The target was a LysR family transcriptional regulator from Candidatus Altarchaeota.

Target sequence: MKPRARIWIEDRGKPLFGDGKIALLETIEWFGSMNRAAQEFGMSYLHAQKKIKTLEKRLGVKLVETTVGGKHGGGSKLTGKGRRLIKNYKKFRDEVDAVMQKMWDLLLQRRASPSL

Starting nanobody, numbered sequentially rather than by an antibody scheme: QVQLVESGGGLVQPGGSLRLSCAASGFIFSLAKMSWVRQAPGEGFEWVSSISPGGSVDDGDSAKGRFTTSRDDAKNTLYLQMSNLQPEDTGVYYCATILQDRSGRTYLSWGQGTQVTVSS

The predicted pose of the binder on its target:
Amino acid sequence: MKPRARIWIEDRGKPLFGDGKIALLETIEWFGSMNRAAQEFGMSYLHAQKKIKTLEKRLGVKLVETTVGGKHGGGSKLTGKGRRLIKNYKKFRDEVDAVMQKMWDLLLQRRASPSL
Amino acid sequence: QVQLVESGGGLVQPGGSLRLSCAASGFIFSLAKMSWVRQAPGEGFEWVSSISPGGSVDDGDSAKGRFTTSRDDAKNTLYLQMSNLQPEDTGVYYCATILQDRSGRTYLSWGQGTQVTVSS
Repeated sequence: MKPRARIWIEDRGKPLFGDGKIALLETIEWFGSMNRAAQEFGMSYLHAQKKIKTLEKRLGVKLVETTVGGKHGGGSKLTGKGRRLIKNYKKFRDEVDAVMQKMWDLLLQRRASPSL
Repeated sequence: QVQLVESGGGLVQPGGSLRLSCAASGFIFSLAKMSWVRQAPGEGFEWVSSISPGGSVDDGDSAKGRFTTSRDDAKNTLYLQMSNLQPEDTGVYYCATILQDRSGRTYLSWGQGTQVTVSS
């Protein structure tokens, strides 16, 4: 048996980001295009843009840089802060998963015998 | 654990051809949309192509007319056949996929890449 959880970050009582937005940001970097990344997530370009712009506004930082009419047409990549957010969130997520597994093993999996 | 391992890169002369492979394990390959991306020295990443579970291919501008993307679901392998290579095609080529785990967590996975160098 393995414990599983959904995790997201809130700010002022409202969801801000979680696994989904982090994966979208990482895909923008790796595909060099917000439009292509949006298609890989099955969403419109405008929907992906709104999600990212809302996140940037609530964080008060730019996460994505968009170039118009570059040498291969327009493109997108992450800012330095965008790359740090991904790196730190992935480390946070890995550590939480590890602790969750340790606590499951320690407290529930091996101690399930009822006391008589 | 998900693994993606690219191979088939090397040094070729302009106008030459290479066939890249990506061996996949740790997920149901036949249900995944697979992509090729590349990074030229000192530049950002560029999407090359994607292939859907049904075999439908979307090509980026760099791939149209020169590169062919295919998949062999029985071998869990993604391919990129490159022809008429030019120095501008030099870079590290990666295969990538977006997956969901059993709890519904979405994540991007990619391989270590394979180097393609086009030089006279």

All structures and binding outcomes described here were computed, not measured.

## Trial 1

The first edits were Ser50 to Glu in the binder's CDR2 and Leu108 to Ile in CDR3. The serine had hydrogen-bonded to target Glu40, and the leucine had rested against target Glu26 and Trp30. The pair was predicted to come out far behind the starting design, which remained the running best. No reliable binding arrangement emerged. A new carboxylate beside Glu40 may have been repelled, but this trial could not separate the edits.

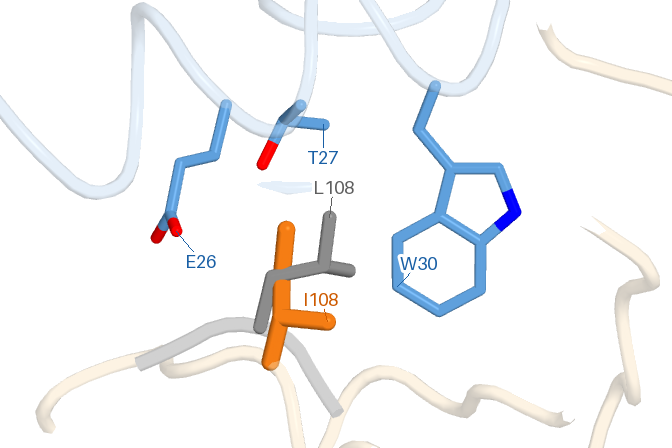
Leu108 to Ile near target Glu26, Thr27 and Trp30, with the old side chain gray, the new one orange and target residues blue. Throughout, dashed lines are the polar contacts of just the one model drawn; the discussion ignores those that don't recur across predictions.

## Trial 2

Ser35 to Tyr enlarged a CDR1 residue that had touched target Phe31. Predicted affinity improved, and the variant became the running best. The binder shifted, with the tyrosine lying against target Trp30 and Glu40 and hydrogen-bonding to the latter. Framework residues Phe45 and Trp47 gained backbone hydrogen bonds to target Glu29 and Trp30, respectively, although some packing was lost elsewhere. A ring tipped with a hydroxyl probably suited this neighboring aromatic and acid.

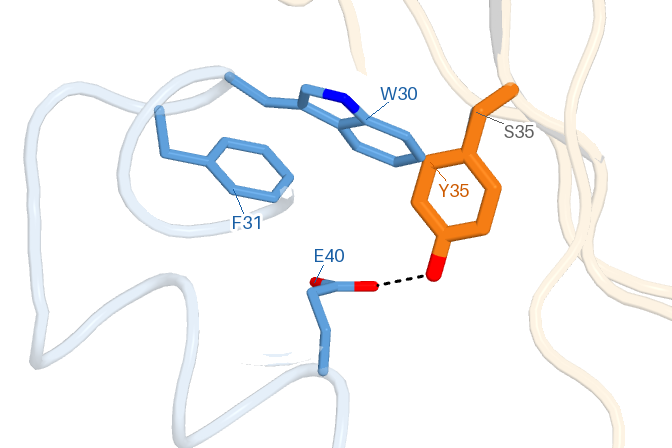
Ser35 to Tyr with target Trp30, Phe31 and Glu40, the old binder overlaid on the new pose.

## Trial 3

Asp58 to Glu lengthened the CDR2 acid that had formed a salt bridge with target Arg36. All told, the variant was predicted to bind about as well as the running best, and it was not kept. The bridge survived, but the glutamate lay near the like charge of target Glu40, and binder Trp47 lost contact with Arg36. The site apparently tolerated either acid.

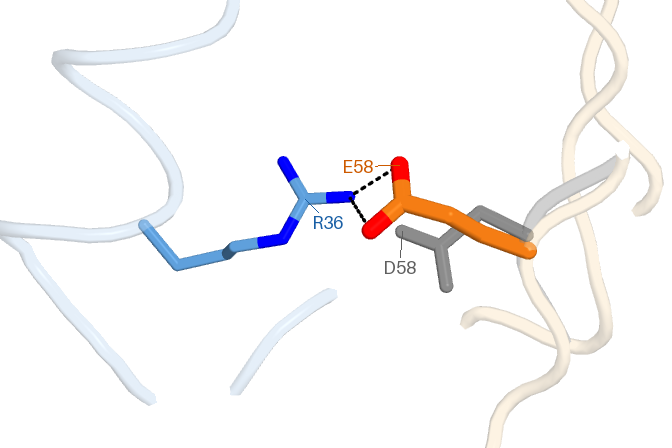
Asp58 to Glu beside target Arg36.

## Trial 4

Tyr35 to Leu removed the CDR1 ring that had contacted target Trp30 and hydrogen-bonded to target Glu40. Predicted engagement fell far below that of the running best. The binder could not be placed with confidence. Leucine is hydrophobic but has neither the reach nor the hydroxyl of tyrosine, so nonpolar bulk alone seemed insufficient here.

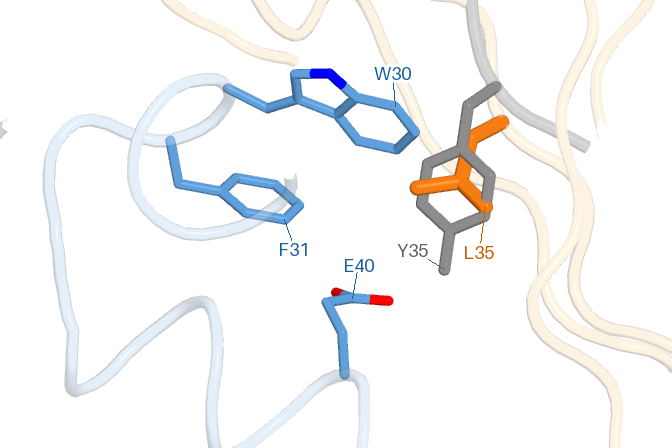
Tyr35 to Leu among target Trp30, Phe31 and Glu40.

## Trial 5

Tyr35 to Asn was combined with Ser103 to Pro in CDR3. The tyrosine had spanned target Trp30 and Glu40, while the serine had hydrogen-bonded to target Arg6. In the model, the pair seemed highly unfavorable to binding. The binder shifted, Asn35 settled against target Phe31, and the backbone bonds gained with tyrosine disappeared. Pro103 found no lasting partner. Either loss could have contributed.

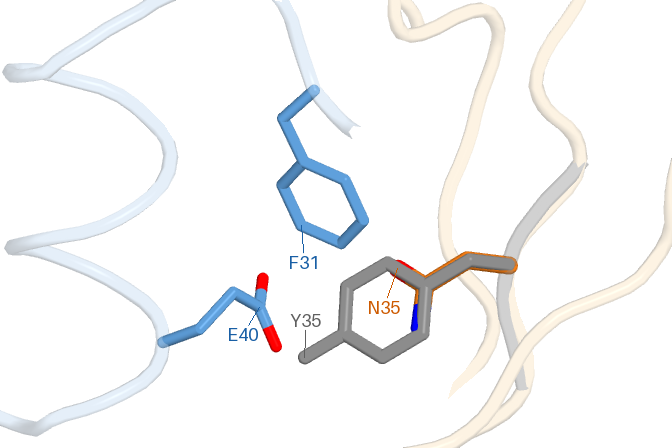
Tyr35 to Asn with target Phe31 and Glu40, the old binder overlaid on the new pose.

## Trial 6

Asp58 to Thr removed the CDR2 charge paired with target Arg36. The change hurt predicted binding severely. Threonine only grazed the arginine, and framework Phe45 and Trp110 lost contacts with target Glu29 and Glu26, respectively. Since glutamate had been tolerated, negative charge probably mattered more here than exact length.

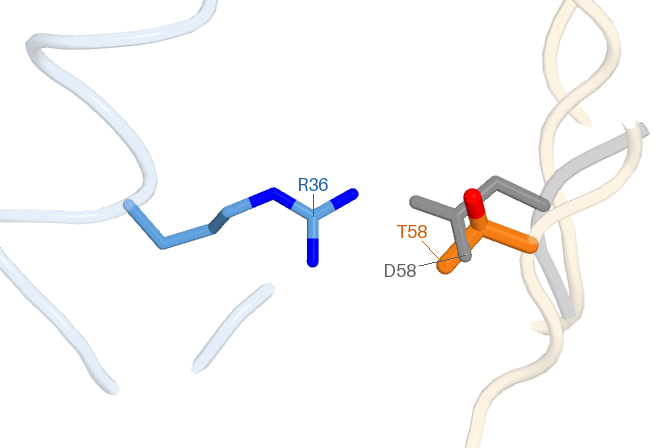
Asp58 to Thr beside target Arg36.

## Trial 7

Lys33 to Tyr replaced a CDR1 residue that had formed a salt bridge with target Glu40, despite lying near the positive target Arg36. The variant was predicted to finish far behind the running best. No dependable complex was obtained. Losing the charge pair was a plausible cause, although the ring might also have fitted poorly.

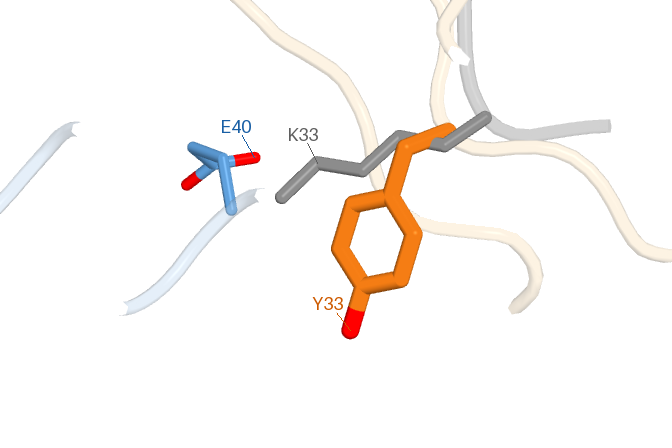
Lys33 to Tyr beside target Glu40.

## Trial 8

Tyr35 to Lys and Leu108 to Met were made together in the binder. The tyrosine had engaged target Trp30 and Glu40, and the leucine had nestled among Ala23, Glu26, Thr27 and Trp30 on a target helix. Computed affinity was greatly reduced. The binder's position was left uncertain. Flexible chains may have been poor substitutes for more firmly shaped ones, even though lysine could in principle pair with Glu40.

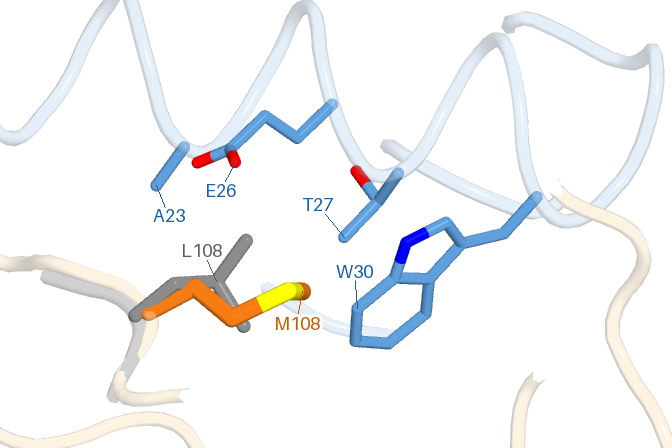
Leu108 to Met with target Ala23, Glu26, Thr27 and Trp30, the variant overlaid on the earlier pose.

## Trial 9

Ser103 to Asn and Leu108 to Arg altered CDR3 where it had hydrogen-bonded to target Arg6 and covered the target helix from Ala23 to Trp30. Overall, the variant was expected to bind much more weakly. Arg108 nevertheless formed a salt bridge with target Glu26 and a hydrogen bond to target Thr27. Asn103 scarcely reached Arg6, binder Trp110 lost its hydrogen bond to Glu26, and binder Ile98 left target Phe41. The new polar contacts apparently failed to repay what the pair had disturbed.

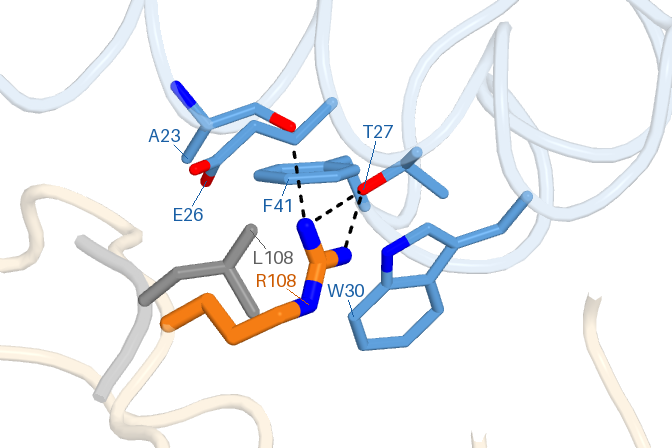
Leu108 to Arg with target Ala23, Glu26, Thr27, Trp30 and Phe41.

## Trial 10

Ile98 to Thr and Thr106 to Ser trimmed CDR3 residues that had both leaned on target Phe41. Thr106 had also shared a backbone hydrogen bond with target Gly20. The modelled effect was weaker engagement than in the running best. Thr98 only brushed Phe41, while Ser106 stayed against the ring but lost the backbone bond. Thinner nonpolar cover for Phe41 may have contributed, though neither edit was isolated.

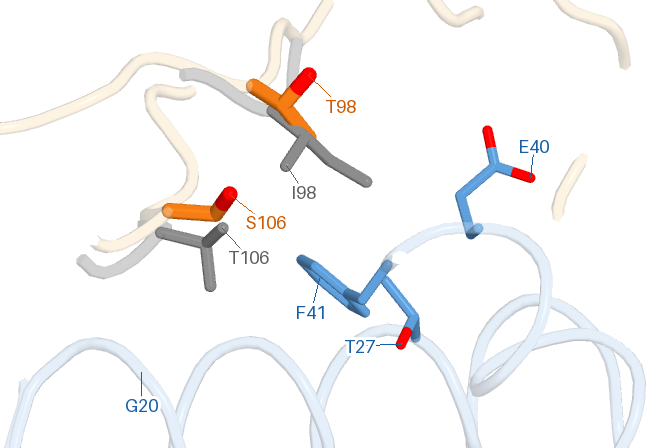
Ile98 to Thr and Thr106 to Ser with target Gly20, Thr27, Glu40 and Phe41.

## Trial 11

Tyr35 to Leu was paired with Ile98 to His, replacing the binder's tyrosine against target Trp30 and Glu40 and its isoleucine against target Phe41. Placed in the running best, the pair appeared strongly unfavorable to predicted binding. No convincing pose emerged. Leu35 alone had already done comparable damage, so little could be inferred about the histidine.

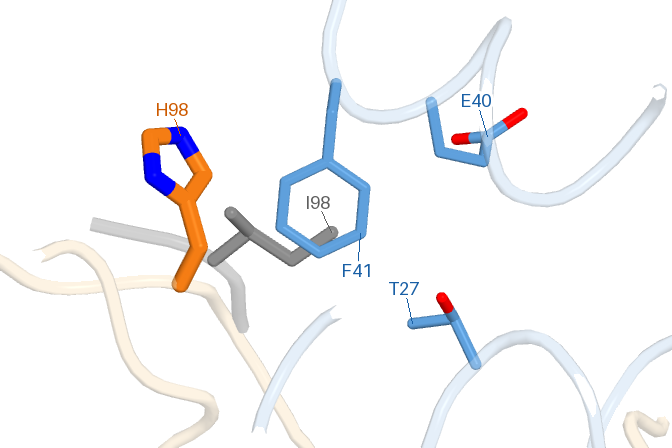
Ile98 to His with target Thr27, Glu40 and Phe41, the variant overlaid on the earlier pose.

## Trial 12

Ile98 to Val took a single carbon from the CDR3 side chain touching target Phe41. The edit badly hurt computed binding. With no trustworthy arrangement to inspect, contacts could not explain so large an effect. The position may have required the particular reach and shape of isoleucine.

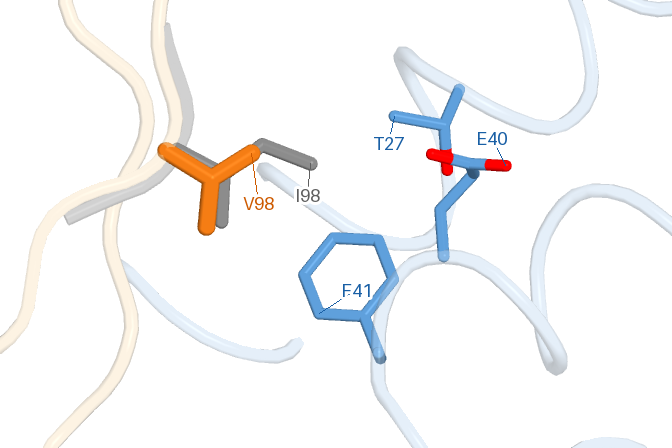
Ile98 to Val with target Thr27, Glu40 and Phe41, the variant overlaid on the earlier pose.

## Trial 13

Leu108 to Ile was tested alone, at the CDR3 position facing target Ala23, Glu26, Thr27 and Trp30. It came out ahead in the prediction and joined Tyr35 in the running best. Isoleucine kept those partners except Thr27. Binder Ser103 replaced binder Arg105 in packing against target Arg6, and framework Trp110 stopped packing against Glu26. Branching nearer the backbone may have seated the loop better. The result also pointed to binder Glu50 as the likely liability in the first trial.

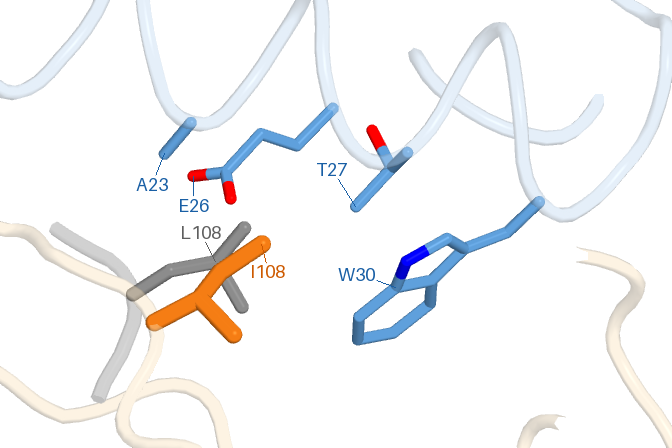
Leu108 to Ile with target Ala23, Glu26, Thr27 and Trp30.

## Trial 14

Lys33 to Ile put a hydrocarbon in place of the CDR1 charge paired with target Glu40. Predicted affinity dropped sharply. Isoleucine made only glancing contact with Glu40, and binder Ile98 and Ser103 lost their packing against target Phe41 and Arg6. Together with the tyrosine result at this position, that suggested a need for the salt bridge.

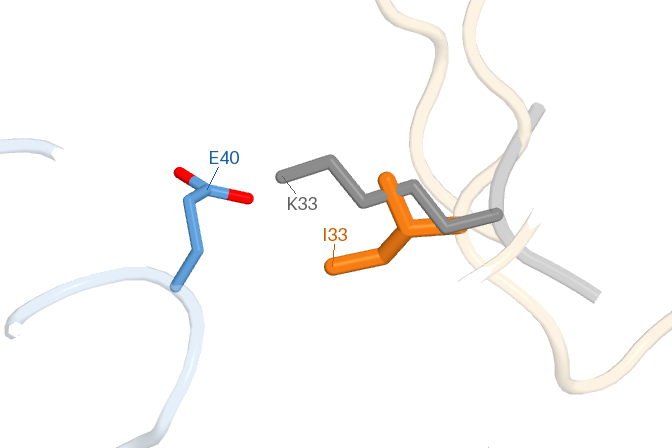
Lys33 to Ile beside target Glu40.

## Trial 15

Ala96 to Tyr introduced a ring at the base of CDR3, where a methyl group had met target Trp30. All told, the variant was predicted to bind far more weakly. Its placement on the target was unresolved. Binder Tyr35, Val37, Trp47 and Trp110 already surrounded Trp30, probably leaving no room for another large side chain.

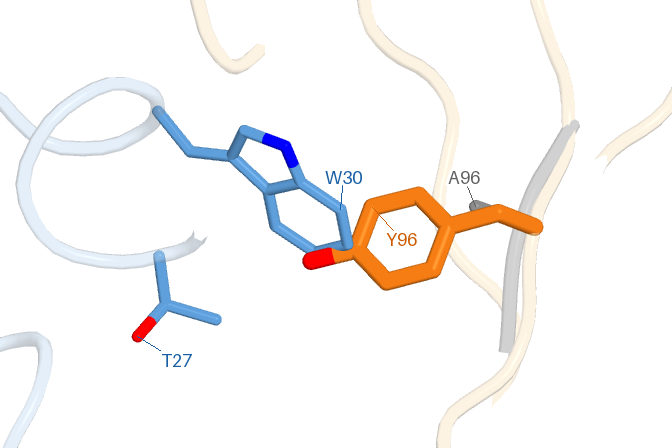
Ala96 to Tyr with target Thr27 and Trp30, the variant overlaid on the earlier pose.

## Trial 16

Ser103 to Asn was now made alone. This CDR3 serine had lain against target Arg6 and held it through a backbone hydrogen bond. Modelled engagement was reduced relative to the running best. Asparagine hardly met Arg6, which instead contacted binder Arg105. The amide seemed less able to keep this part of the loop close to the target.

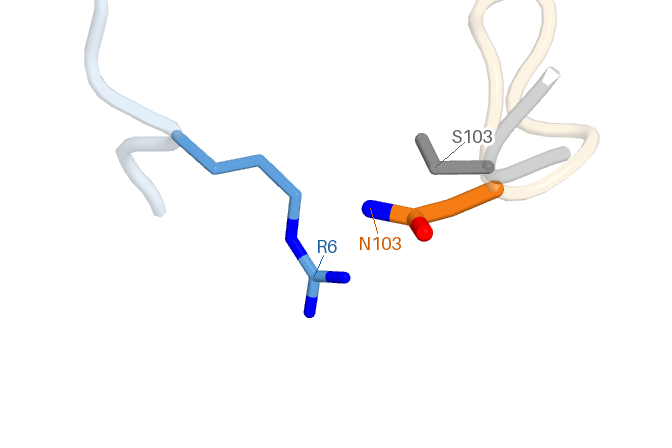
Ser103 to Asn with target Arg6, the old binder overlaid on the new pose.

## Trial 17

Gln100 to Arg and Asp101 to Glu changed adjacent CDR3 residues, neither of which had contacted the target consistently. The pair appeared favorable to predicted binding, and both edits entered the running best. Arg100 hydrogen-bonded to the backbone of target Glu40, and Glu101 formed a salt bridge with target Arg4. The longer side chains probably reached partners that had been too distant, although their separate contributions remained unknown.

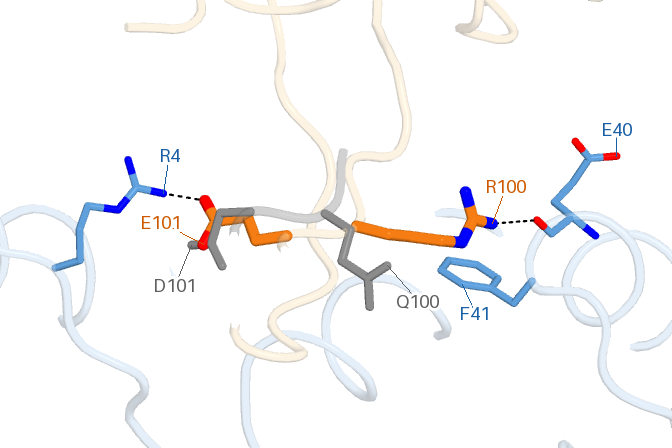
Gln100 to Arg and Asp101 to Glu with target Arg4, Glu40 and Phe41.

## Trial 18

Ser103 to Ile made the CDR3 neighbor of target Arg6 nonpolar. The change was roughly neutral for computed binding, and serine was retained. Isoleucine lacked the backbone hydrogen bond but rested against target Ala5 and Arg6. Set beside the asparagine result, this suggested that close contact mattered more than polarity.

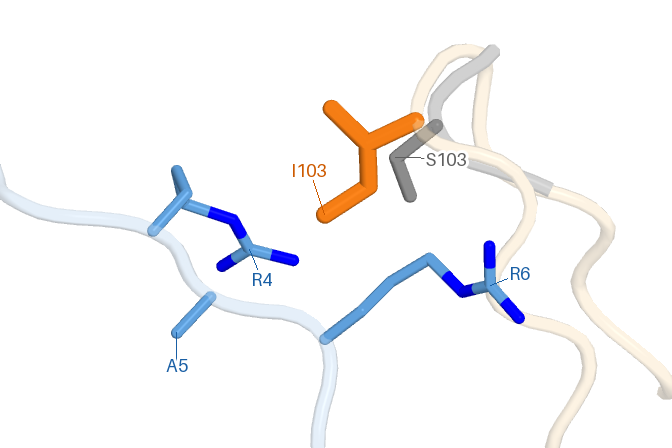
Ser103 to Ile with target Arg4, Ala5 and Arg6.

## Trial 19

Arg105 to Val shortened a CDR3 residue that had formed a salt bridge with target Asp19 and lain against target Arg93, close to the positive charges of both Arg93 and target Arg4. The variant was predicted to fall behind the running best. Valine only skimmed target Asp19 and Gly20. Binder Arg100 and Thr106 lost their hydrogen bonds, and binder Ile98 left target Phe41. The arginine had probably anchored the loop well enough to outweigh nearby repulsion.

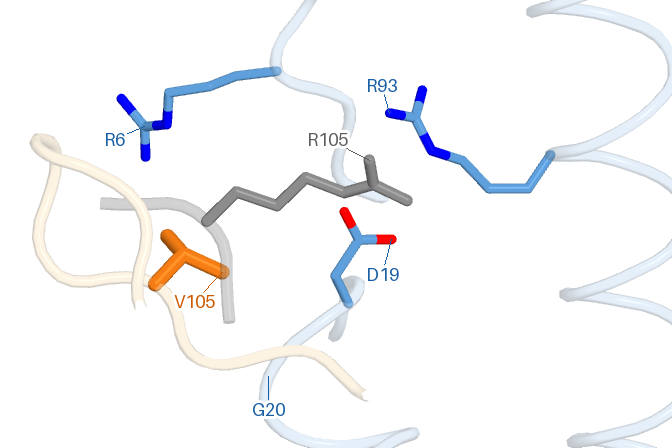
Arg105 to Val with target Arg6, Asp19, Gly20 and Arg93.

## The final design

The best design came from trial 17 and carried Ser35 to Tyr, Gln100 to Arg, Asp101 to Glu and Leu108 to Ile. It was predicted to bind far better than the starting nanobody, with a confidently modelled interface.

Final sequence: QVQLVESGGGLVQPGGSLRLSCAASGFIFSLAKMYWVRQAPGEGFEWVSSISPGGSVDDGDSAKGRFTTSRDDAKNTLYLQMSNLQPEDTGVYYCATILRERSGRTYISWGQGTQVTVSS

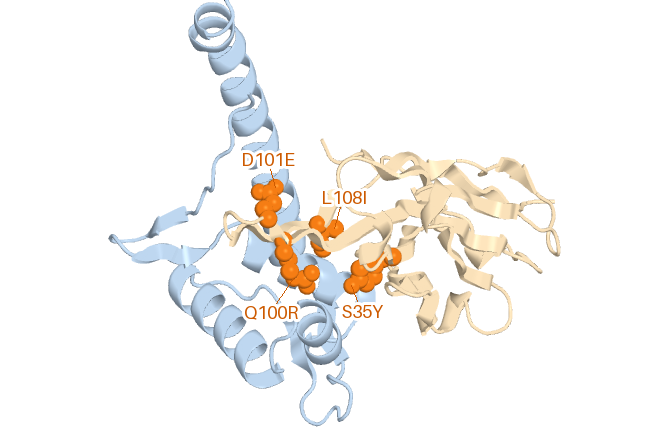
The final complex, with the target pale blue, the binder pale orange and side chains differing from the start as orange spheres.

The predictions favored a binder that enclosed target Trp30 and covered target Phe41 with closely fitted side chains. Around Trp30, that meant tyrosine at binder position 35, a small residue at 96 and isoleucine at 108, supported by framework Val37, Trp47 and Trp110. Against Phe41, it meant binder Ile98 and Thr106.

Around this core, the predictions favored complementary charges: binder Lys33 for target Glu40, either acid at 58 for target Arg36, and Arg105 for target Asp19. Binder Arg100 and Glu101 were favored as a pair, and position 103 accepted serine or isoleucine, both of which stayed against target Arg6.

They disfavored removing the salt bridges, replacing Tyr35, shortening Ile98, crowding position 96, placing asparagine at 103 and, probably, setting an acid at binder position 50 beside target Glu40.